User: The target is a bacterial polymerase beta nucleotidyltransferase domain-containing protein.

Target sequence: MSVPFSREHADIIKTILVRYPYSFFAFGSRVKGIHKTFSDLDLCYKEKIPDSVIATLLDDFEQSDLPFKVDIVAWQRCTPEFQQQIKNDLIPVETLWR

Starting nanobody, numbered sequentially: QVQLQESGGGLVQAGESLRLSCAASGGTSSIKRMGWFRQAPGKEREFVASISLVTLETYAMDFVKGRFTISRDNSKNTLYLQMNSLKPEDTAVYYCAASRMSTLRTKPEEYLYWGQGTQVTVSS

Predicted starting complex, target first:
Amino acid sequence: MSVPFSREHADIIKTILVRYPYSFFAFGSRVKGIHKTFSDLDLCYKEKIPDSVIATLLDDFEQSDLPFKVDIVAWQRCTPEFQQQIKNDLIPVETLWR
Amino acid sequence: QVQLQESGGGLVQAGESLRLSCAASGGTSSIKRMGWFRQAPGKEREFVASISLVTLETYAMDFVKGRFTISRDNSKNTLYLQMNSLKPEDTAVYYCAASRMSTLRTKPEEYLYWGQGTQVTVSS
Repeated sequence: MSVPFSREHADIIKTILVRYPYSFFAFGSRVKGIHKTFSDLDLCYKEKIPDSVIATLLDDFEQSDLPFKVDIVAWQRCTPEFQQQIKNDLIPVETLWR
Repeated sequence: QVQLQESGGGLVQAGESLRLSCAASGGTSSIKRMGWFRQAPGKEREFVASISLVTLETYAMDFVKGRFTISRDNSKNTLYLQMNSLKPEDTAVYYCAASRMSTLRTKPEEYLYWGQGTQVTVSS
């Protein structure tokens, strides 16, 4: 499995996510190994998380030193077509820095 | 390279309707949100409405809510803005914009791709 983040970037993501008691999954180019250096990080969650908490988490990523954007979508809000497109690509986000 | 082209602008009377179109071409598979902004003379460009291409959820600013409807056709290459009950204060250049982020973004600097704009003029 390729390592899609530098150690520095992975540490930033971990430091932010540890403050939130929820599970996040990654998908998209970084999971597929076709990402570029500054490609966005695509995250998905399946738990019920209040929109205000997600807004705070997005702000934490925006205020961080990451050189790329972090996008977060709720699984249950995705269209069936989009769910089908990504369902086999979802991996626990922490897998990306092992 | 994503290209956006607006059409459908023009001169209409207050109370009338107009439908704007935005054709997207190029590397559109990376786009997760499309939206409309407008800029009136002497004012800053302001967010009007957007649609997530991931969830199909829409969001519109209160000043157009109930009057403007954003939608996308089944081909997924064309974005529409249906503008009903137009008022003189809706007069502006309307811009189509696109983002790689599915998350709601209302600031112009958060949109990566832009069309050239189409003029909408509403006379009283």

Advisor: All structures and effects described here are computed predictions, and real binding may differ.

User: What does p.Thr55Tyr/p.Arg100His/p.Met101Arg do to the nanobody?

Advisor: It ranks far lower than the starting design, our template. There, Thr55 in CDR2 rests against target Arg77, while in CDR3 Arg100 grazes target Asp40 and Asp71, and Met101 lies against target Lys69 and Asp71. The variant has no reliable pose, leaving the cause open.

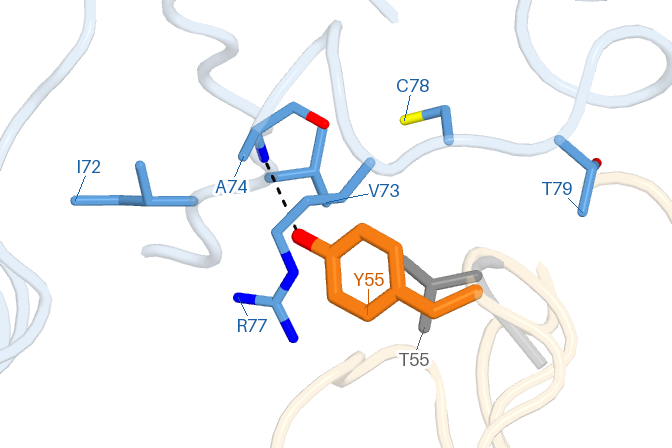
p.Thr55Tyr near target Arg77, Cys78 and Thr79, with old side chains gray, new ones orange and target residues blue. In every panel, a dashed line is a polar contact in that particular model; the description keeps to bonds found in a majority of the models.

User: And p.Thr103Lys, in CDR3?

Advisor: Predicted affinity is lower. Lysine keeps threonine's contact with target Leu58, but the backbone hydrogen bond to target Asp71 disappears. A long, charged side chain may fit poorly beside that leucine.

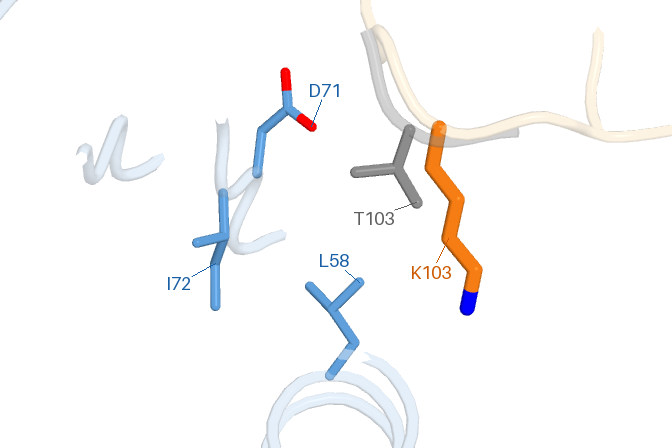
p.Thr103Lys with target Leu58 and Asp71.

User: How about p.Val54His, in CDR2?

Advisor: It is predicted to bind much more weakly. Valine nestles against target Cys78 and Phe82, and its backbone hydrogen-bonds to that of target Thr79. Histidine gives up the Cys78 contact, and nanobody Thr103 loses its bond to target Asp71. This patch seems to prefer a compact, nonpolar side chain.

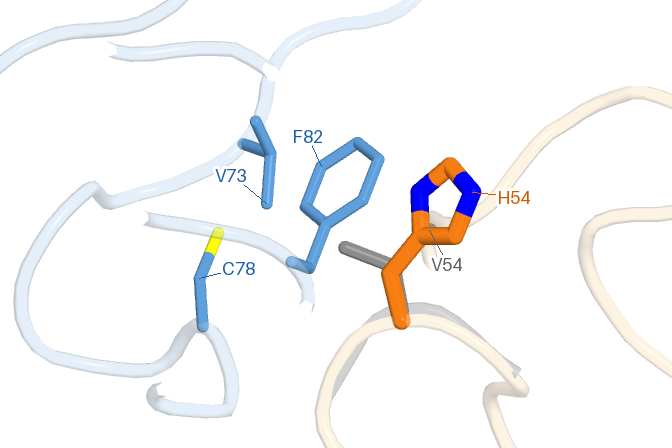
p.Val54His with target Cys78 and Phe82.

User: What happens with p.Met101Trp?

Advisor: The calculation disfavors it. Tryptophan keeps methionine's contacts and also touches and hydrogen-bonds to target Asp40. However, neighboring Ser102 loses its side-chain bond to target Asp71, so the bulky ring may disturb the loop.

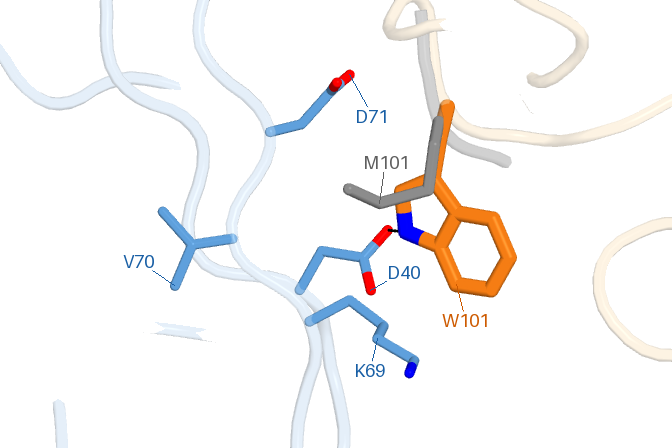
p.Met101Trp with target Asp40, Lys69 and Asp71.

User: And that change within p.Lys32Asn/p.Met101Trp/p.Arg105Asn?

Advisor: This ranks far lower, with no dependable pose. Besides introducing tryptophan, it removes the charges behind the salt bridges from Lys32 in CDR1 to target Asp42 and Asp71, and from Arg105 in CDR3 to target Glu62. Those losses plausibly add to the cost.

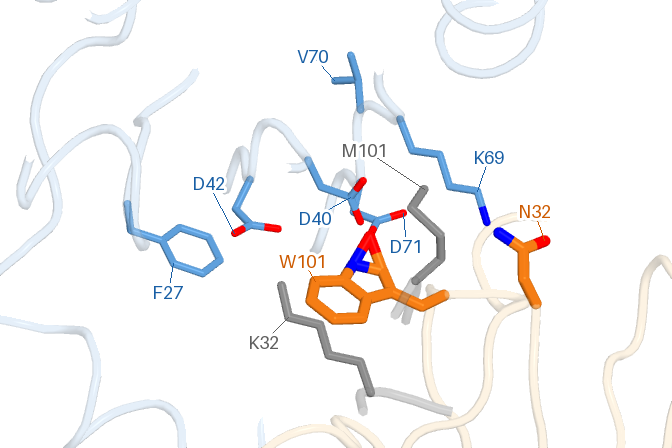
p.Lys32Asn/p.Met101Trp with target Asp40, Asp42 and Asp71.

User: What about p.Val54Met/p.Thr55Trp/p.Glu57Tyr, all in CDR2?

Advisor: These are expected to hurt badly. The template's Glu57 forms a salt bridge with target Arg77, which tyrosine cannot reproduce. Three larger side chains may also crowd the loop, though the pose is too uncertain to tell.

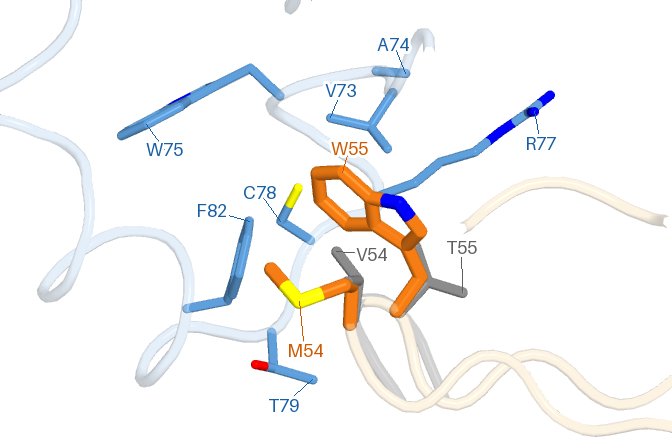
p.Val54Met/p.Thr55Trp laid onto the template's pose, near target Arg77, Cys78 and Phe82.

User: How does p.Lys32Asn/p.Val54Ser/p.Thr103Ser fare?

Advisor: Predicted affinity is much lower. Asn32 makes no lasting contact, Ser54 loses target Cys78, and Ser103 loses target Leu58. Ser103 gains a side-chain bond to target Asp71 as Ser102 loses one, and Arg105 bonds to the backbone of target Val70. These gains apparently cannot offset the lost salt bridges and packing.

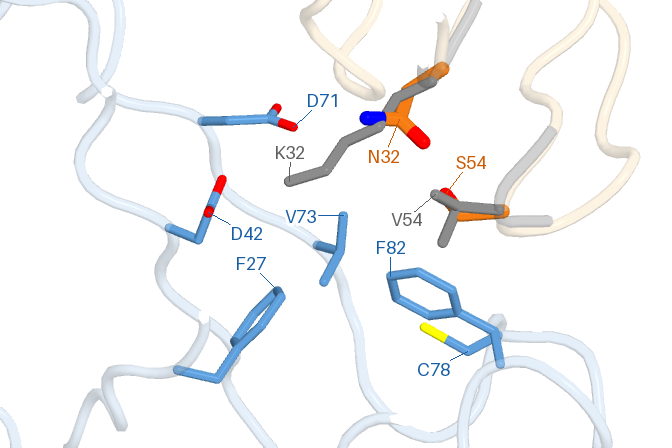
p.Lys32Asn/p.Val54Ser with target Asp42, Asp71, Cys78 and Phe82.

User: And p.Val54Tyr/p.Thr55Ser/p.Arg100Ala?

Advisor: The calculation strongly disfavors it and settles on no convincing pose. Tyrosine may be too large for valine's place by target Cys78, and alanine removes a positive charge near target Asp40, but their effects cannot be separated.

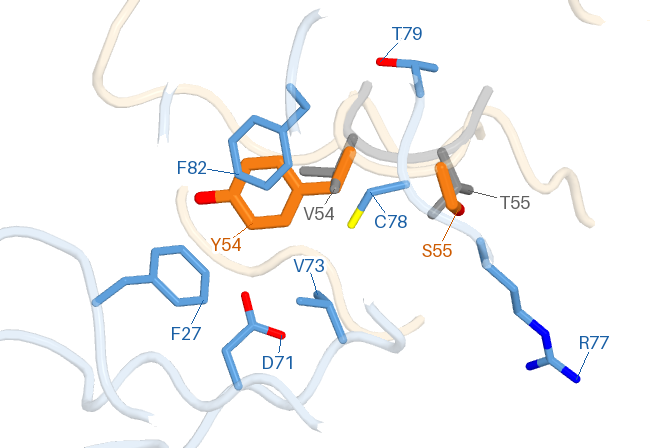
p.Val54Tyr/p.Thr55Ser with target Arg77, Cys78 and Phe82.

User: What of p.Val54Leu/p.Thr55Ser/p.Arg100Glu?

Advisor: It ranks far below the template. Leucine still meets target Phe82 and Thr79 but misses Cys78, and Ser55 only brushes the Arg77 that threonine rested on. Glu100 puts negative charge near target Asp40. Each could contribute.

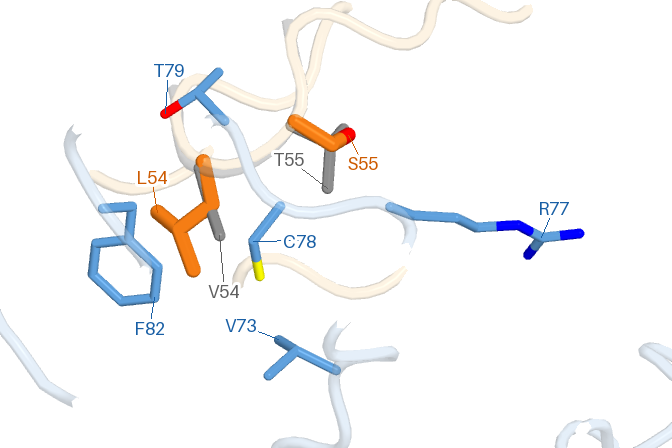
p.Val54Leu/p.Thr55Ser with target Arg77, Cys78 and Phe82.

User: What does p.Glu57Gln do alone?

Advisor: The nanobody is predicted to bind more weakly. Glutamine is about glutamate's size but neutral, and the salt bridge to target Arg77 fades to a glancing contact. That suggests the charge itself matters.

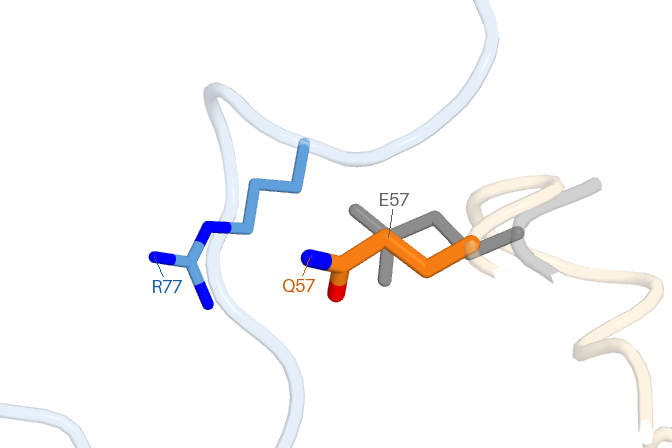
p.Glu57Gln with target Arg77.

User: And p.Lys32Ile?

Advisor: Predicted affinity is far lower. Isoleucine cannot replace lysine's salt bridges to target Asp42 and Asp71, and this single change leaves no trustworthy pose. Position 32 looks like an anchor.

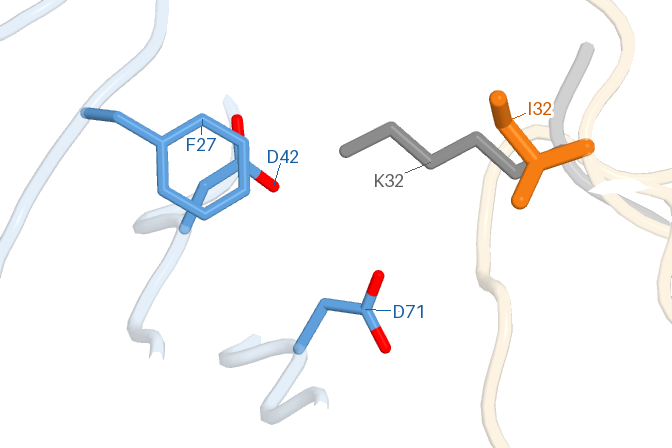
p.Lys32Ile with target Phe27, Asp42 and Asp71.

User: How about p.Lys32Thr/p.Glu57Phe/p.Arg100Ile?

Advisor: This is expected to hurt severely. It strips the charges facing target Asp42, Asp71 and Arg77, along with the one near Asp40. The pose is unresolved, so lost charge pairing is only a likely explanation.

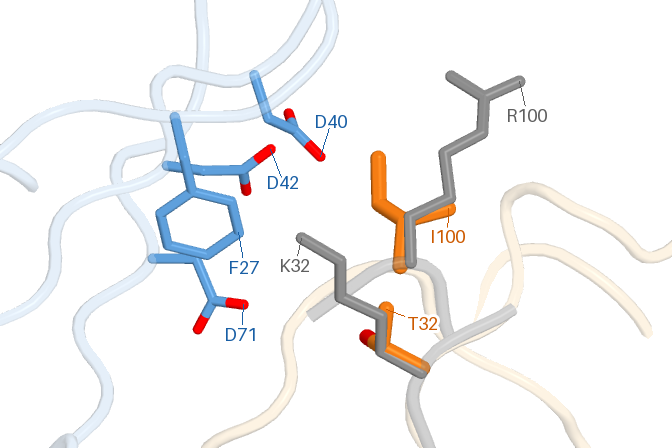
p.Lys32Thr/p.Arg100Ile laid onto the template's pose, near target Asp40, Asp42 and Asp71.

User: What happens with p.Lys32Arg?

Advisor: Predicted affinity is higher, and this becomes the template. Arginine bridges to target Asp42 and Asp71 just as lysine does, so its partners alone do not explain the gain. Its broad guanidinium group may span the carboxylates more comfortably.

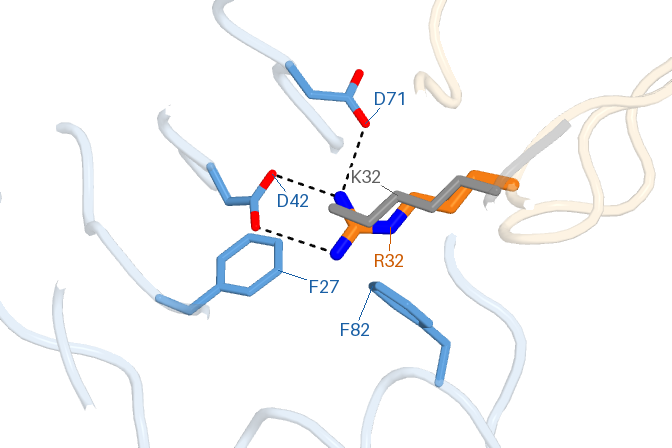
p.Lys32Arg with target Asp42 and Asp71.

User: And p.Arg32Trp, from there?

Advisor: It ranks lower than the new template. Tryptophan trades the salt bridges for packing against target Phe27, Asp42 and Phe82. Thr103 gains a hydrogen bond to target Asp71, but Ser102 loses one, Arg100 loses the template's salt bridge to target Asp40, and Met101 leaves target Val70. Aromatic packing seems an incomplete substitute for charge.

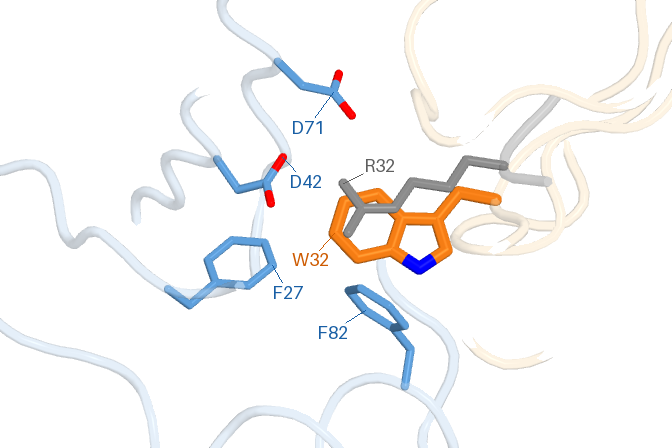
p.Arg32Trp with target Phe27, Asp42, Asp71 and Phe82.

User: What about p.Ser102Arg?

Advisor: It is strongly disfavored by the calculation, and no clear pose emerges. Serine bonds to target Asp71 through both backbone and side chain. Despite its complementary charge, arginine probably lacks room so close to the target's strand.

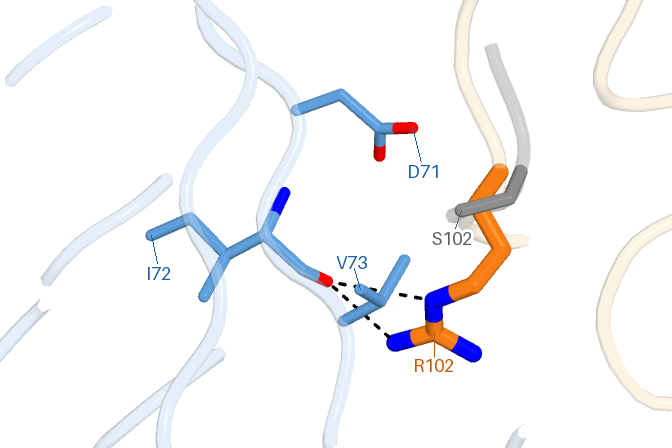
p.Ser102Arg with target Asp71, Ile72 and Val73.

User: And p.Ser102Ala?

Advisor: Predicted affinity is about the same, so the template stays. Alanine keeps only the backbone bond to target Asp71. Glu110 in CDR3 gains a salt bridge to target Lys69, while Arg100 loses its bridge to target Asp40 and Met101 its contact with target Val70. Small size seems more important here than the hydroxyl.

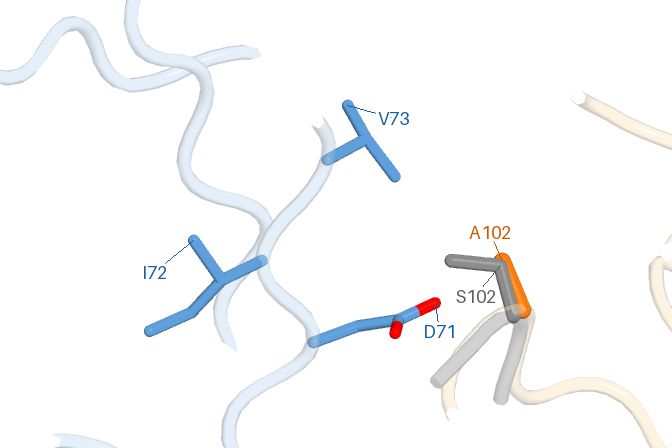
p.Ser102Ala with target Asp71, Ile72 and Val73.

User: What does p.Thr103Ser do alone?

Advisor: The ranking is essentially unchanged, and the template stays. Serine preserves the contact with target Leu58 and the backbone bond to target Asp71, and adds a side-chain bond to that aspartate. An extra hydrogen bond need not bring a net gain.

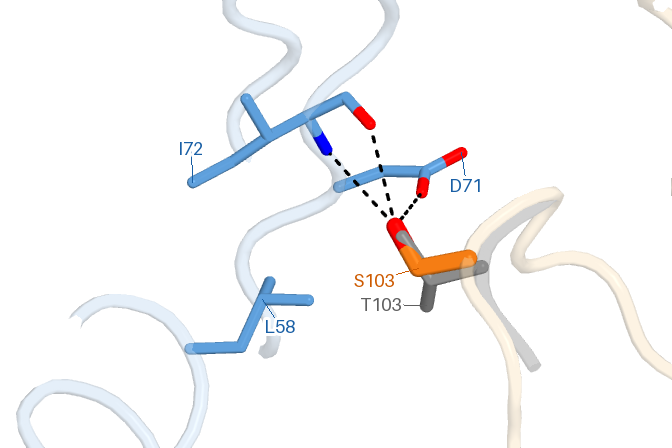
p.Thr103Ser with target Leu58 and Asp71.

User: How does p.Glu57Trp fare?

Advisor: It is expected to hurt. The salt bridge to target Arg77 disappears, and tryptophan finds no stable contact instead. As with glutamine, the missing negative charge is the likely reason.

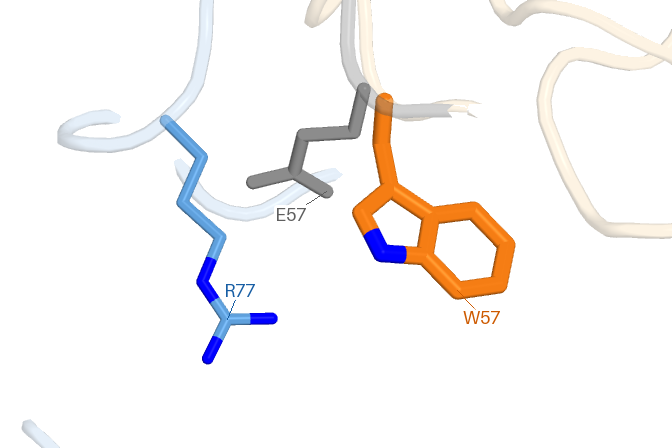
p.Glu57Trp with target Arg77.

User: And p.Ser102Ala/p.Thr103Ser/p.Glu110Asp?

Advisor: This is predicted to bind more tightly and becomes the template. Both 102 and 103 keep their backbone bonds to target Asp71, and Ser103 supplies the side-chain bond that Ala102 gives up. Where Glu110 had no lasting contact, Asp110 bridges to target Lys69, although it also approaches the like-charged target Glu62. Arg105 gains a bond to the backbone of target Val70, which Met101 no longer touches. The first two changes are neutral separately and Asp110 is never tried alone, so the gain belongs to the combination.

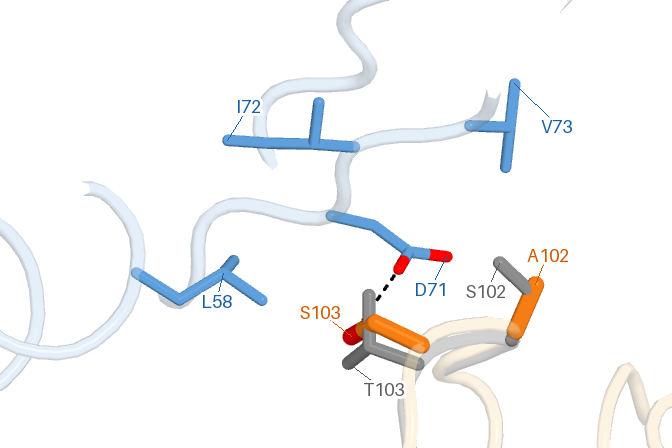
p.Ser102Ala/p.Thr103Ser with target Leu58, Asp71 and Ile72.

User: Which design is best overall?

Advisor: The one carrying p.Lys32Arg/p.Ser102Ala/p.Thr103Ser/p.Glu110Asp, which ranks far above the start and has a confidently predicted interface.

Its sequence: QVQLQESGGGLVQAGESLRLSCAASGGTSSIRRMGWFRQAPGKEREFVASISLVTLETYAMDFVKGRFTISRDNSKNTLYLQMNSLKPEDTAVYYCAASRMASLRTKPEDYLYWGQGTQVTVSS

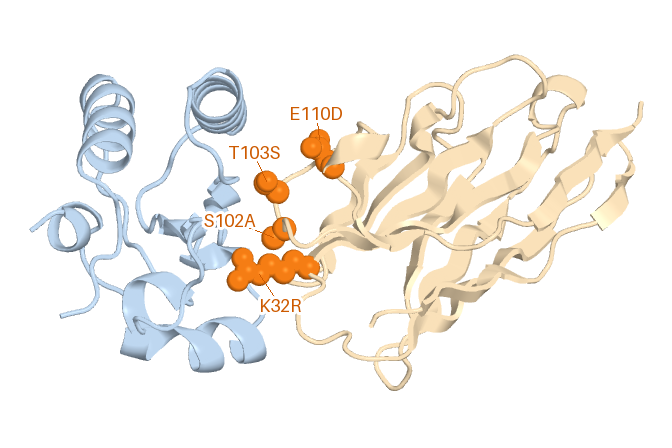
The final complex, with target pale blue, nanobody pale orange and changed side chains as orange spheres.

User: What does this target want from a binder?

Advisor: The predictions favor matched charges around a close fit. The target's Asp42 and Asp71 call for a positive side chain at nanobody position 32, preferably arginine, and its Arg77 for glutamate at 57. Arg100, Arg105 and Asp110 pair with target Asp40, Glu62 and Lys69 respectively, though none is tested alone.

Small residues are favored at 102 and 103, where the nanobody's backbone bonds to target Asp71, ideally alanine and serine together with Asp110. Valine suits position 54, against target Cys78 and Phe82, with Thr55 and Leu56 resting on target Arg77 and Thr79. At 101, methionine is preferred to tryptophan.

The calculation argues against neutralizing 32 or 57, and against bulky side chains at 54 or 101 through 103, even when they offer new contacts.